Scientist: The target is a bacterial putative restriction endonuclease domain-containing protein: MSFARHIEQTDPPRPARETLPTMYDLPSEDPEEPGLPDEFHDFQPELLRMTFQPPAYPLEQVFSASDMNLYYDVRHPNRYKRPDWFGVVGVSKLYEGRDLRLSYVIWQEGVNPFVVVELLSPDTEAEDLGRTEQKDNQPPTKWQVYEQILRIPYYVVFSRYTERLQVFRLQGGHYQELDLSEPKVWMPEIALGLGLWQGEFAGINRLWLRWYDRKGNWVSTEAEQERQRAEQERRRAERLAQQLRALGIDPDDDPQSDQF

The starting nanobody, numbered sequentially like the target, is: QVQLQESGGGLVQPGSSLRLSCAASGFKFSNYLMHWVRQAPGKGPEWVSSITPSGYNTNYATSVKGRFSISRDNPSKTLYLQMNSLRPEDSAVYYCAAESILVSPPSGGGFDYRGQGTQVTVSS

Predicted structure:
């Protein structure tokens, strides 16, 4: 990889955005992994993005991405990981308040991901579960990056093949696997939980990872909210029609009924 | 107390069918990947089949693929193995086993729970 912008420091010092690589200087594609491995890696992160709505943060301060380059070491700006999905709180939704992100560059953003989700495949399982070792002169493993370098509070691993859900929480500098009694985890720091939901998304009825709120309700998508609103309007119209009939009025003859 | 109780084994002729059942209690069945494992006399255990908690994904050893069918009924906490076109080499004690989907697998690749087994004998 080559960098279009790397400017040596001056006296007085210049800000990082002027002297260090930004997302505009770094690749946004991975030439060794040029596409998504399957449809699940497309749809599952989309549901996570749609439902990642931590209540303590305005939407403009919440960001998430799927299969985006995550640059974690300013001293090796060609090193990145590519999480299936990651969520960030307390960072502008848009890069510098104005642009879509090409990648997530830690030394420019200044805020690490709060949660990472990896969706296991046969080719990635050992890496995702921290069973590989860093070889001499090679980049750190995915596990080392998430646990030791970025210190990401929650690391979630899900297999569509076994339906195994594993959640690792950073405690004392190490990931500790949580002993789940139900296929869900509550994250009090963001007042949001993540769990397995059986339901229809994108026309597909299956087991999905999905965010849920403090009351244990699954966070709704926009499409689900619109369906719920339409059903409430239908039921209100039905109740009004019943009330009109009880008064001896035929609601189908009311010239105003088409306007509600 | 966890219990896995297999039933439905017996002595049958080659080409016959049998249906094994495994009744589970003492744990939340719907949180477990369920397995059938068999062991013939003088041999090590052989994995036969598995089914995910939702029932969506099933897997089979190549030696039984196309002849055996695994299923589960979560409300009744019961695992099944339909065995068709039985062969003498299918003779074994058949065990059901449970593997939690909410924790790492046991060290050494074992199961969280295993039943006492049911004998299947296919005589020529």
């Amino acid at each position: 990889m080559s960098f279009a912008r790397h400017i040596e420091q001056t006296d007085p010092p210049r800000p990082a955005r002027e002297t260090l690589p930004t997302m505009y200087d770094l690749p946004s594609e991975d030439p060794e992994e040029p596409g998504l491995p399957d449809e699940f890696h497309d749809f599952q992160p989309e549901l996570l993005r749609m439902t990642f709505q931590p209540p303590a943060y305005p939407l403009e301060q919440v960001f998430s991405a799927s299969d985006m380059n995550l640059y974690y070491d300013v001293r090796h700006p060609n090193r990145y990981k590519r999480p299936d999905w990651f969520g960030v709180v307390g960072v502008s939704k848009l890069y510098e308040g104005r642009d879509l992100r090409l990648s997530y560059v830690i030394w420019q953003e200044g805020v690490n991901p709060f949660v990472v989700v990896e969706l296991l495949s046969p080719d990635t399982e050992a890496e995702d579960l921290g069973r590989t070792e860093q070889k001499d002169n090679q980049p750190p493993t995915k596990w080392q990056v998430y646990e030791q370098i970025l210190r990401i509070p929650y690391y979630v691993v899900f297999s569509r093949y076994t339906e195994r859900l594993q959640v690792f929480r950073l405690q004392g500098g190490h990931y500790q696997e949580l002993d789940l009694s139900e296929p869900k985890v509550w994250m009090p720091e963001i007042a949001l939980g993540l769990g397995l939901w059986q339901g229809e998304f994108a026309g597909i009825n299956r087991l999905w990872l999905r965010w849920y709120d403090r009351k244990g309700n699954w966070v709704s998508t926009e499409a689900e909210q619109e369906r719920q609103r339409a059903e409430q309007e239908r039921r209100r119209a039905e109740r009004l029609a019943q009330q009109l009939r009880a008064l001896g009025i035929d609601p189908d003859d009311d010239p105003q009924s088409d306007q509600f | 107390q966890v219990q896995l109780q297999e039933s439905g084994g017996g002595l049958v002729q080659p080409g016959s069918s049998l249906r094994l059942s495994c009744a589970a209690s003492g744990f939340k069945f719907s949180n477990y990947l369920m397995h059938w494992v068999r062991q013939a006399p003088g041999k090590g255990p052989e994995w036969v089949s598995s089914i995910t908690p939702s029932g969506y994904n099933t897997n089979y050893a190549t030696s039984v693929k196309g002849r055996f069918s695994i299923s589960r009924d979560n409300p009744s906490k019961t695992l099944y193995l339909q065995m068709n076109s039985l062969r003498p080499e299918d003779s074994a004690v058949y065990y059901c086993a449970a593997e939690s989907i909410l924790v790492s697998p046991p060290s050494g690749g074992g199961f969280d729970y295993r039943g006492q087994g049911t004998q299947v004998t296919v005589s020529s």

Colleague: Every structure and change in binding here is computed, not measured.

Scientist: Are L to F at position 33 and I to L at position 101, together, expected to increase the binder's affinity?

Colleague: No; a large decrease is expected. The binder's L33, in CDR1, rests against target T162. Its I101, in CDR3, lies against target E163 and R164 and shares a backbone hydrogen bond with L165. This candidate cannot be placed reliably, so its contacts are unknown and neither replacement can be singled out. The starting design stays.

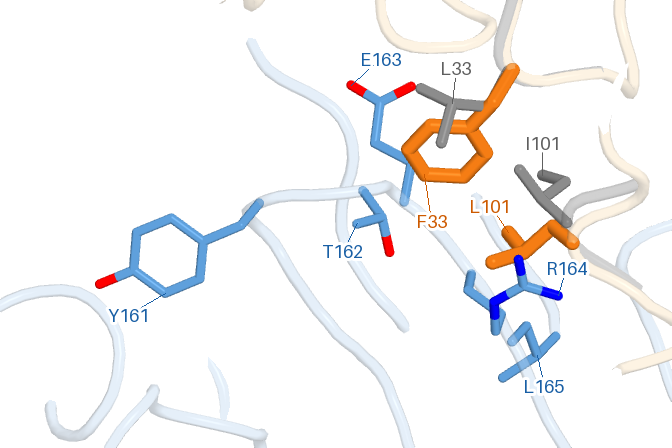
L to F at position 33 and I to L at position 101, overlaid on the earlier pose, with old side chains gray, new ones orange and target Y161 through L165 blue. The close-ups each come from a single predicted structure, whose polar contacts are dashed; the text goes by what most predictions agree on, which may be fewer bonds.

Scientist: What is predicted for V to K at position 103?

Colleague: Improvement. Either residue hydrogen-bonds to target R164 through the CDR3 backbone, so the contacts don't explain the gain. Lysine's positive charge may suit the target's nearby E177 and D179. This becomes the current lead.

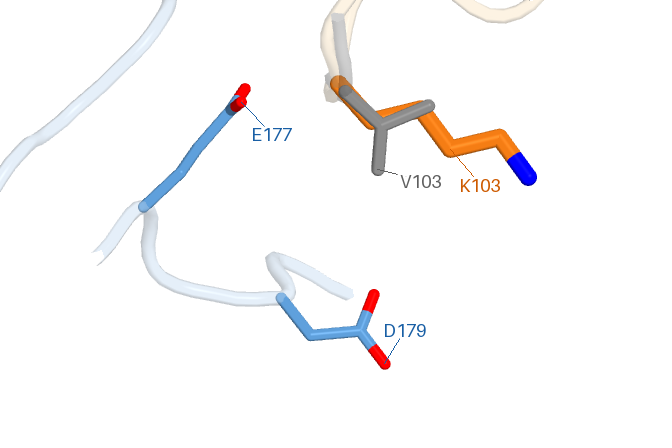
V to K at position 103, with target E177 and D179.

Scientist: With N to S at position 57, does the binder hold on more tightly?

Colleague: Seemingly not; its predicted grip stays similar. In CDR2, N57 hydrogen-bonds to the backbone of target R160, whereas the shorter serine only grazes R160 and Y161. That bond appears dispensable, but the current lead keeps N57.

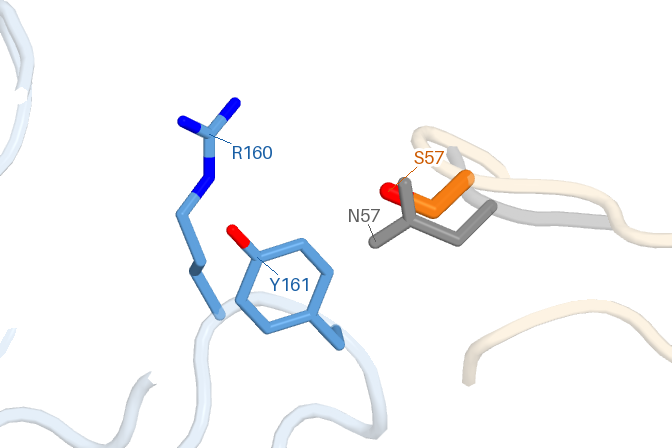
N to S at position 57, with target R160 and Y161.

Scientist: Before I order Y to L at position 56 with S to A at position 104, does the pair hurt binding?

Colleague: No, it is predicted to help. In CDR2, Y56 hardly reaches target E163 and R206, while leucine settles against R206, perhaps along its hydrocarbon stretch. In CDR3, S104 hydrogen-bonds to target Q166 and E177, while alanine, lacking the hydroxyl, only brushes them and R164. Better packing may outweigh the lost bonds, though neither replacement is tested alone. Both join K103 in the current lead.

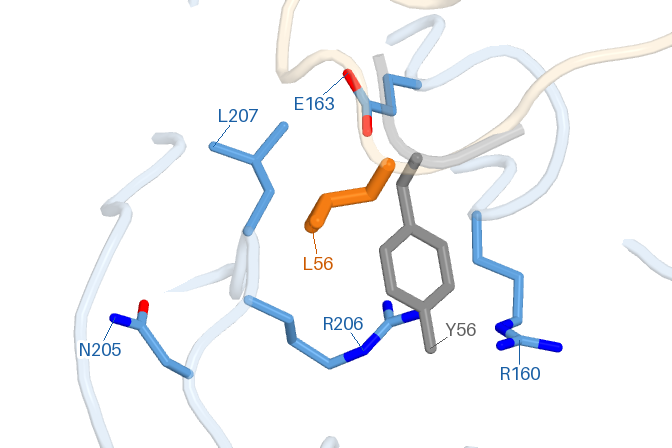
Y to L at position 56, with target residues including E163 and R206.

Scientist: Is binding enhanced by N to F at position 57 plus A to M at position 104?

Colleague: No, the prediction has it diminished. Phenylalanine gives up the hydrogen bond to target R160 and merely skims it and Y161. Methionine, like alanine, makes only glancing contact, here with target R131, Q166 and E177. Both add greasy bulk without gaining firm packing, and either could be responsible. Neither is kept.

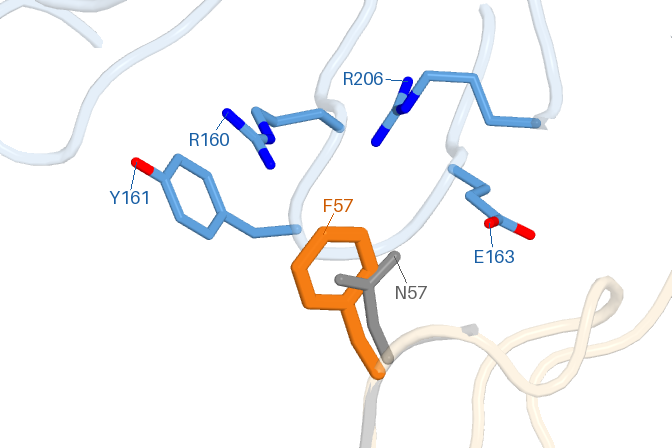
N to F at position 57, with target R160, Y161, E163 and R206.

Scientist: Does P to R at position 105 reduce affinity?

Colleague: Yes, modelled affinity decreases. The CDR3 proline sits against target R164, and arginine puts a second positive charge beside that residue, which probably repels it. Binder A104 gains packing with target E177, but binder L102 loses it with target S181. Proline stays.

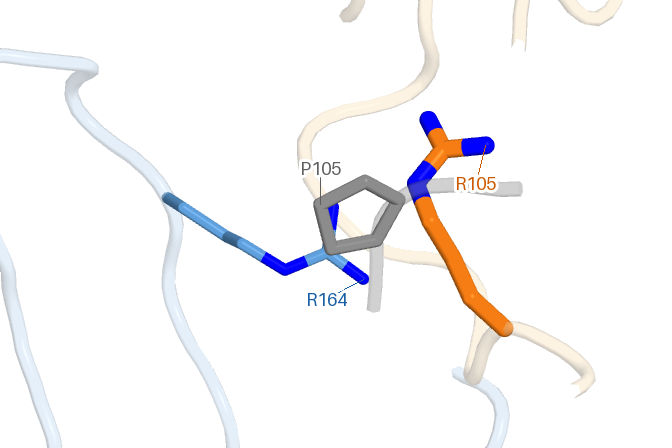
P to R at position 105 beside target R164, with the old binder overlaid on the new pose.

Scientist: Is P to D at position 105 expected to increase affinity?

Colleague: No; a decrease is expected. Aspartate forms no salt bridge with target R164 and scarcely meets target E177, while binder A104 and L102 change contacts as they do with arginine. Since both charges lose out, proline's packing or its stiffening of the loop is probably what matters. The current lead stands.

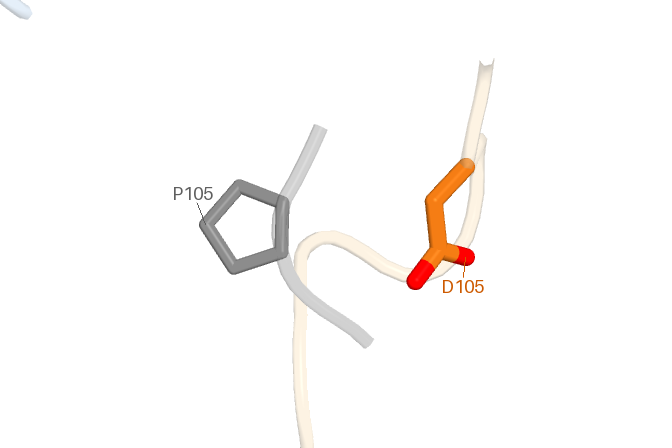
P to D at position 105, with the old binder overlaid on the new pose and no target residue near enough to draw.

Scientist: How would you sum up S to Y at position 54?

Colleague: A steep predicted decline. In CDR2, S54 hydrogen-bonds to target E163 through both backbone and side chain. The tyrosine candidate has no dependable pose, but a bulky ring plausibly cannot reproduce that close arrangement. Serine is retained.

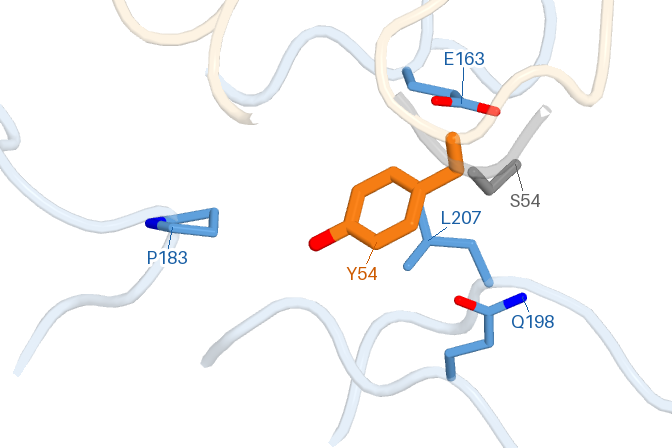
S to Y at position 54, with target E163, P183, Q198 and L207.

Scientist: Do N to L at position 57 and P to D at position 105 tighten the hold?

Colleague: Seemingly not; the computed grip loosens greatly. Leucine trades the hydrogen bond to target R160 for packing against Y161, and aspartate loses proline's contact with target R164 without finding a stable partner. The drop exceeds that for aspartate alone, suggesting leucine adds a cost in this combination. Both are dropped.

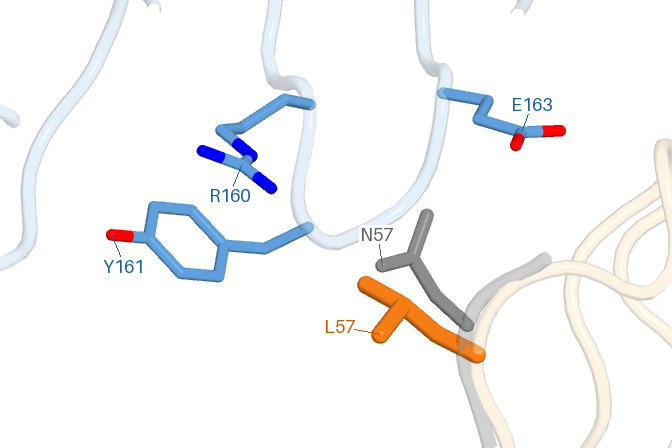
N to L at position 57, with target R160, Y161 and E163.

Scientist: Before I put I to P at position 101 on the order sheet, does it hurt binding?

Colleague: Yes, predicted binding suffers badly. The backbone bond to target L165 and the packing against E163 and R164 disappear. The binder shifts, and proline's backbone bonds to target W197 instead. Binder K28, L102 and P105 also lose their packing with target E182, S181 and R164, respectively. Proline has no backbone NH and restricts the chain, which likely prevents pairing with the target's strand. It is not adopted.

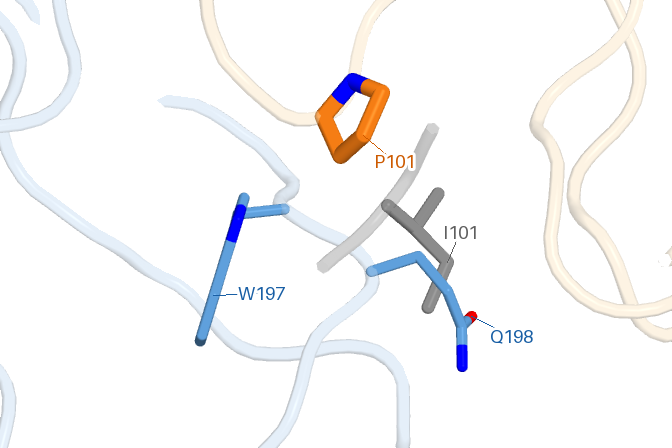
I to P at position 101 with target W197 and Q198, the old binder overlaid on the new pose.

Scientist: Is binding enhanced by S to D at position 100 with A to L at position 104?

Colleague: No, it is predicted to be sharply diminished. The backbone of binder S100 hydrogen-bonds to target R164, but aspartate makes little contact there despite its complementary charge. Leucine leans on target E177, while binder L102 loses its packing with target S181. CDR3 may sit less well, though the blame can't be divided. The current lead is unchanged.

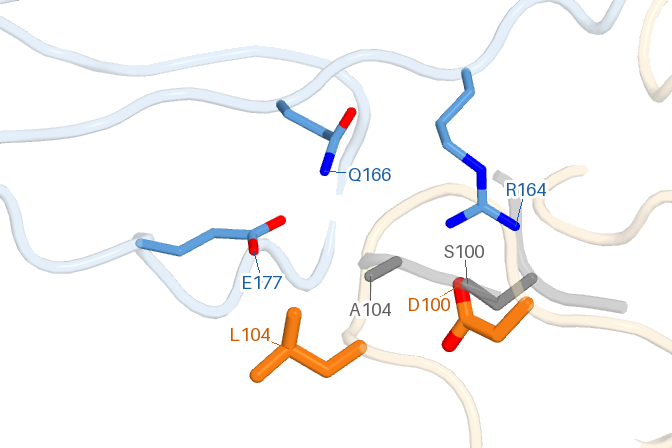
S to D at position 100 and A to L at position 104, with target R164, Q166 and E177.

Scientist: Does I to T at position 101 reduce affinity?

Colleague: No, computed affinity increases. Threonine preserves the packing against target E163 and R164 and the backbone bond to L165, so no new contact explains the gain. It branches like isoleucine but is smaller and polar, which may suit those charged neighbours. T101 enters the current lead.

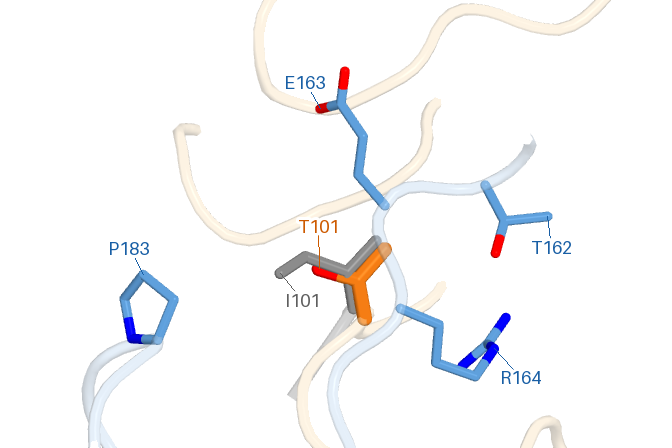
I to T at position 101, with target T162, E163, R164 and P183.

Scientist: Should we expect higher affinity from S to K at position 54 with L to E at position 56?

Colleague: No; a large decrease is expected. These remove the serine that bonds to target E163 and the leucine that rests on target R206. The new charges look complementary on paper, yet no trustworthy pose emerges. Close fit may matter more than charge here, though either replacement could be at fault. Neither carries forward.

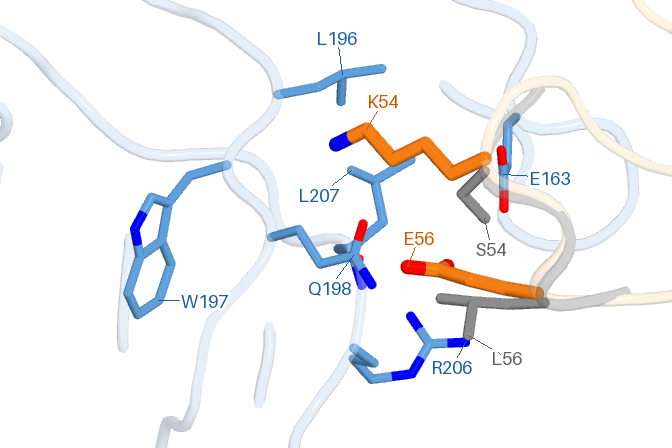
S to K at position 54 and L to E at position 56, overlaid on the earlier pose, with target residues including E163 and R206.

Scientist: What is the predicted effect of T to I at position 58?

Colleague: None. Neither residue makes lasting contact with the target from this CDR2 position, which probably explains the similar result. T58 stays.

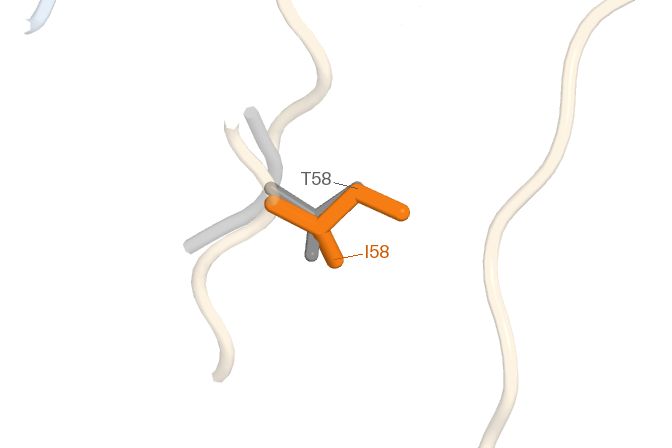
T to I at position 58, with no target residue near enough to draw.

Scientist: Which design is best overall?

Colleague: The one carrying L56, T101, K103 and A104, predicted to bind far better than the start, with a confidently modelled interface: QVQLQESGGGLVQPGSSLRLSCAASGFKFSNYLMHWVRQAPGKGPEWVSSITPSGLNTNYATSVKGRFSISRDNPSKTLYLQMNSLRPEDSAVYYCAAESTLKAPPSGGGFDYRGQGTQVTVSS

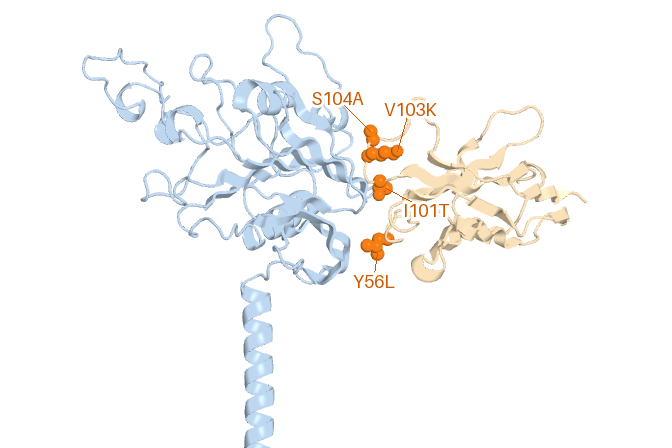
The final complex, with the target pale blue, the binder pale orange and side chains that differ from the start as orange spheres.

Scientist: What does this target want from a binder?

Colleague: The predictions favor a grip centred on target E163, R164 and L165. In CDR2, the small hydroxyl residues T52 and S54 bond to target E163, and leucine at 56 packs against target R206. In CDR3, E99 forms a salt bridge with target R164, which the backbones of binder S100 and K103 also engage. Threonine is favored at 101, with its backbone paired to target L165, as are lysine at 103 and proline at 105. Alanine suffices at 104, where its backbone bonds to target E177 in the final model.

Around that centre, binder L102 covers target L180 through P183, while binder K28, N31 and L33 meet target E182, S181 and T162, respectively. Binder position 57 tolerates serine, and 58 isoleucine.

The predictions disfavor bulk at 54, proline at 101 and either charge at 105. Larger hydrophobic residues at 57 or 104 and aspartate at 100 are also suspect, though seen only in paired replacements. Preserving close fit and backbone bonds appears safer than adding a charge simply because its opposite is nearby.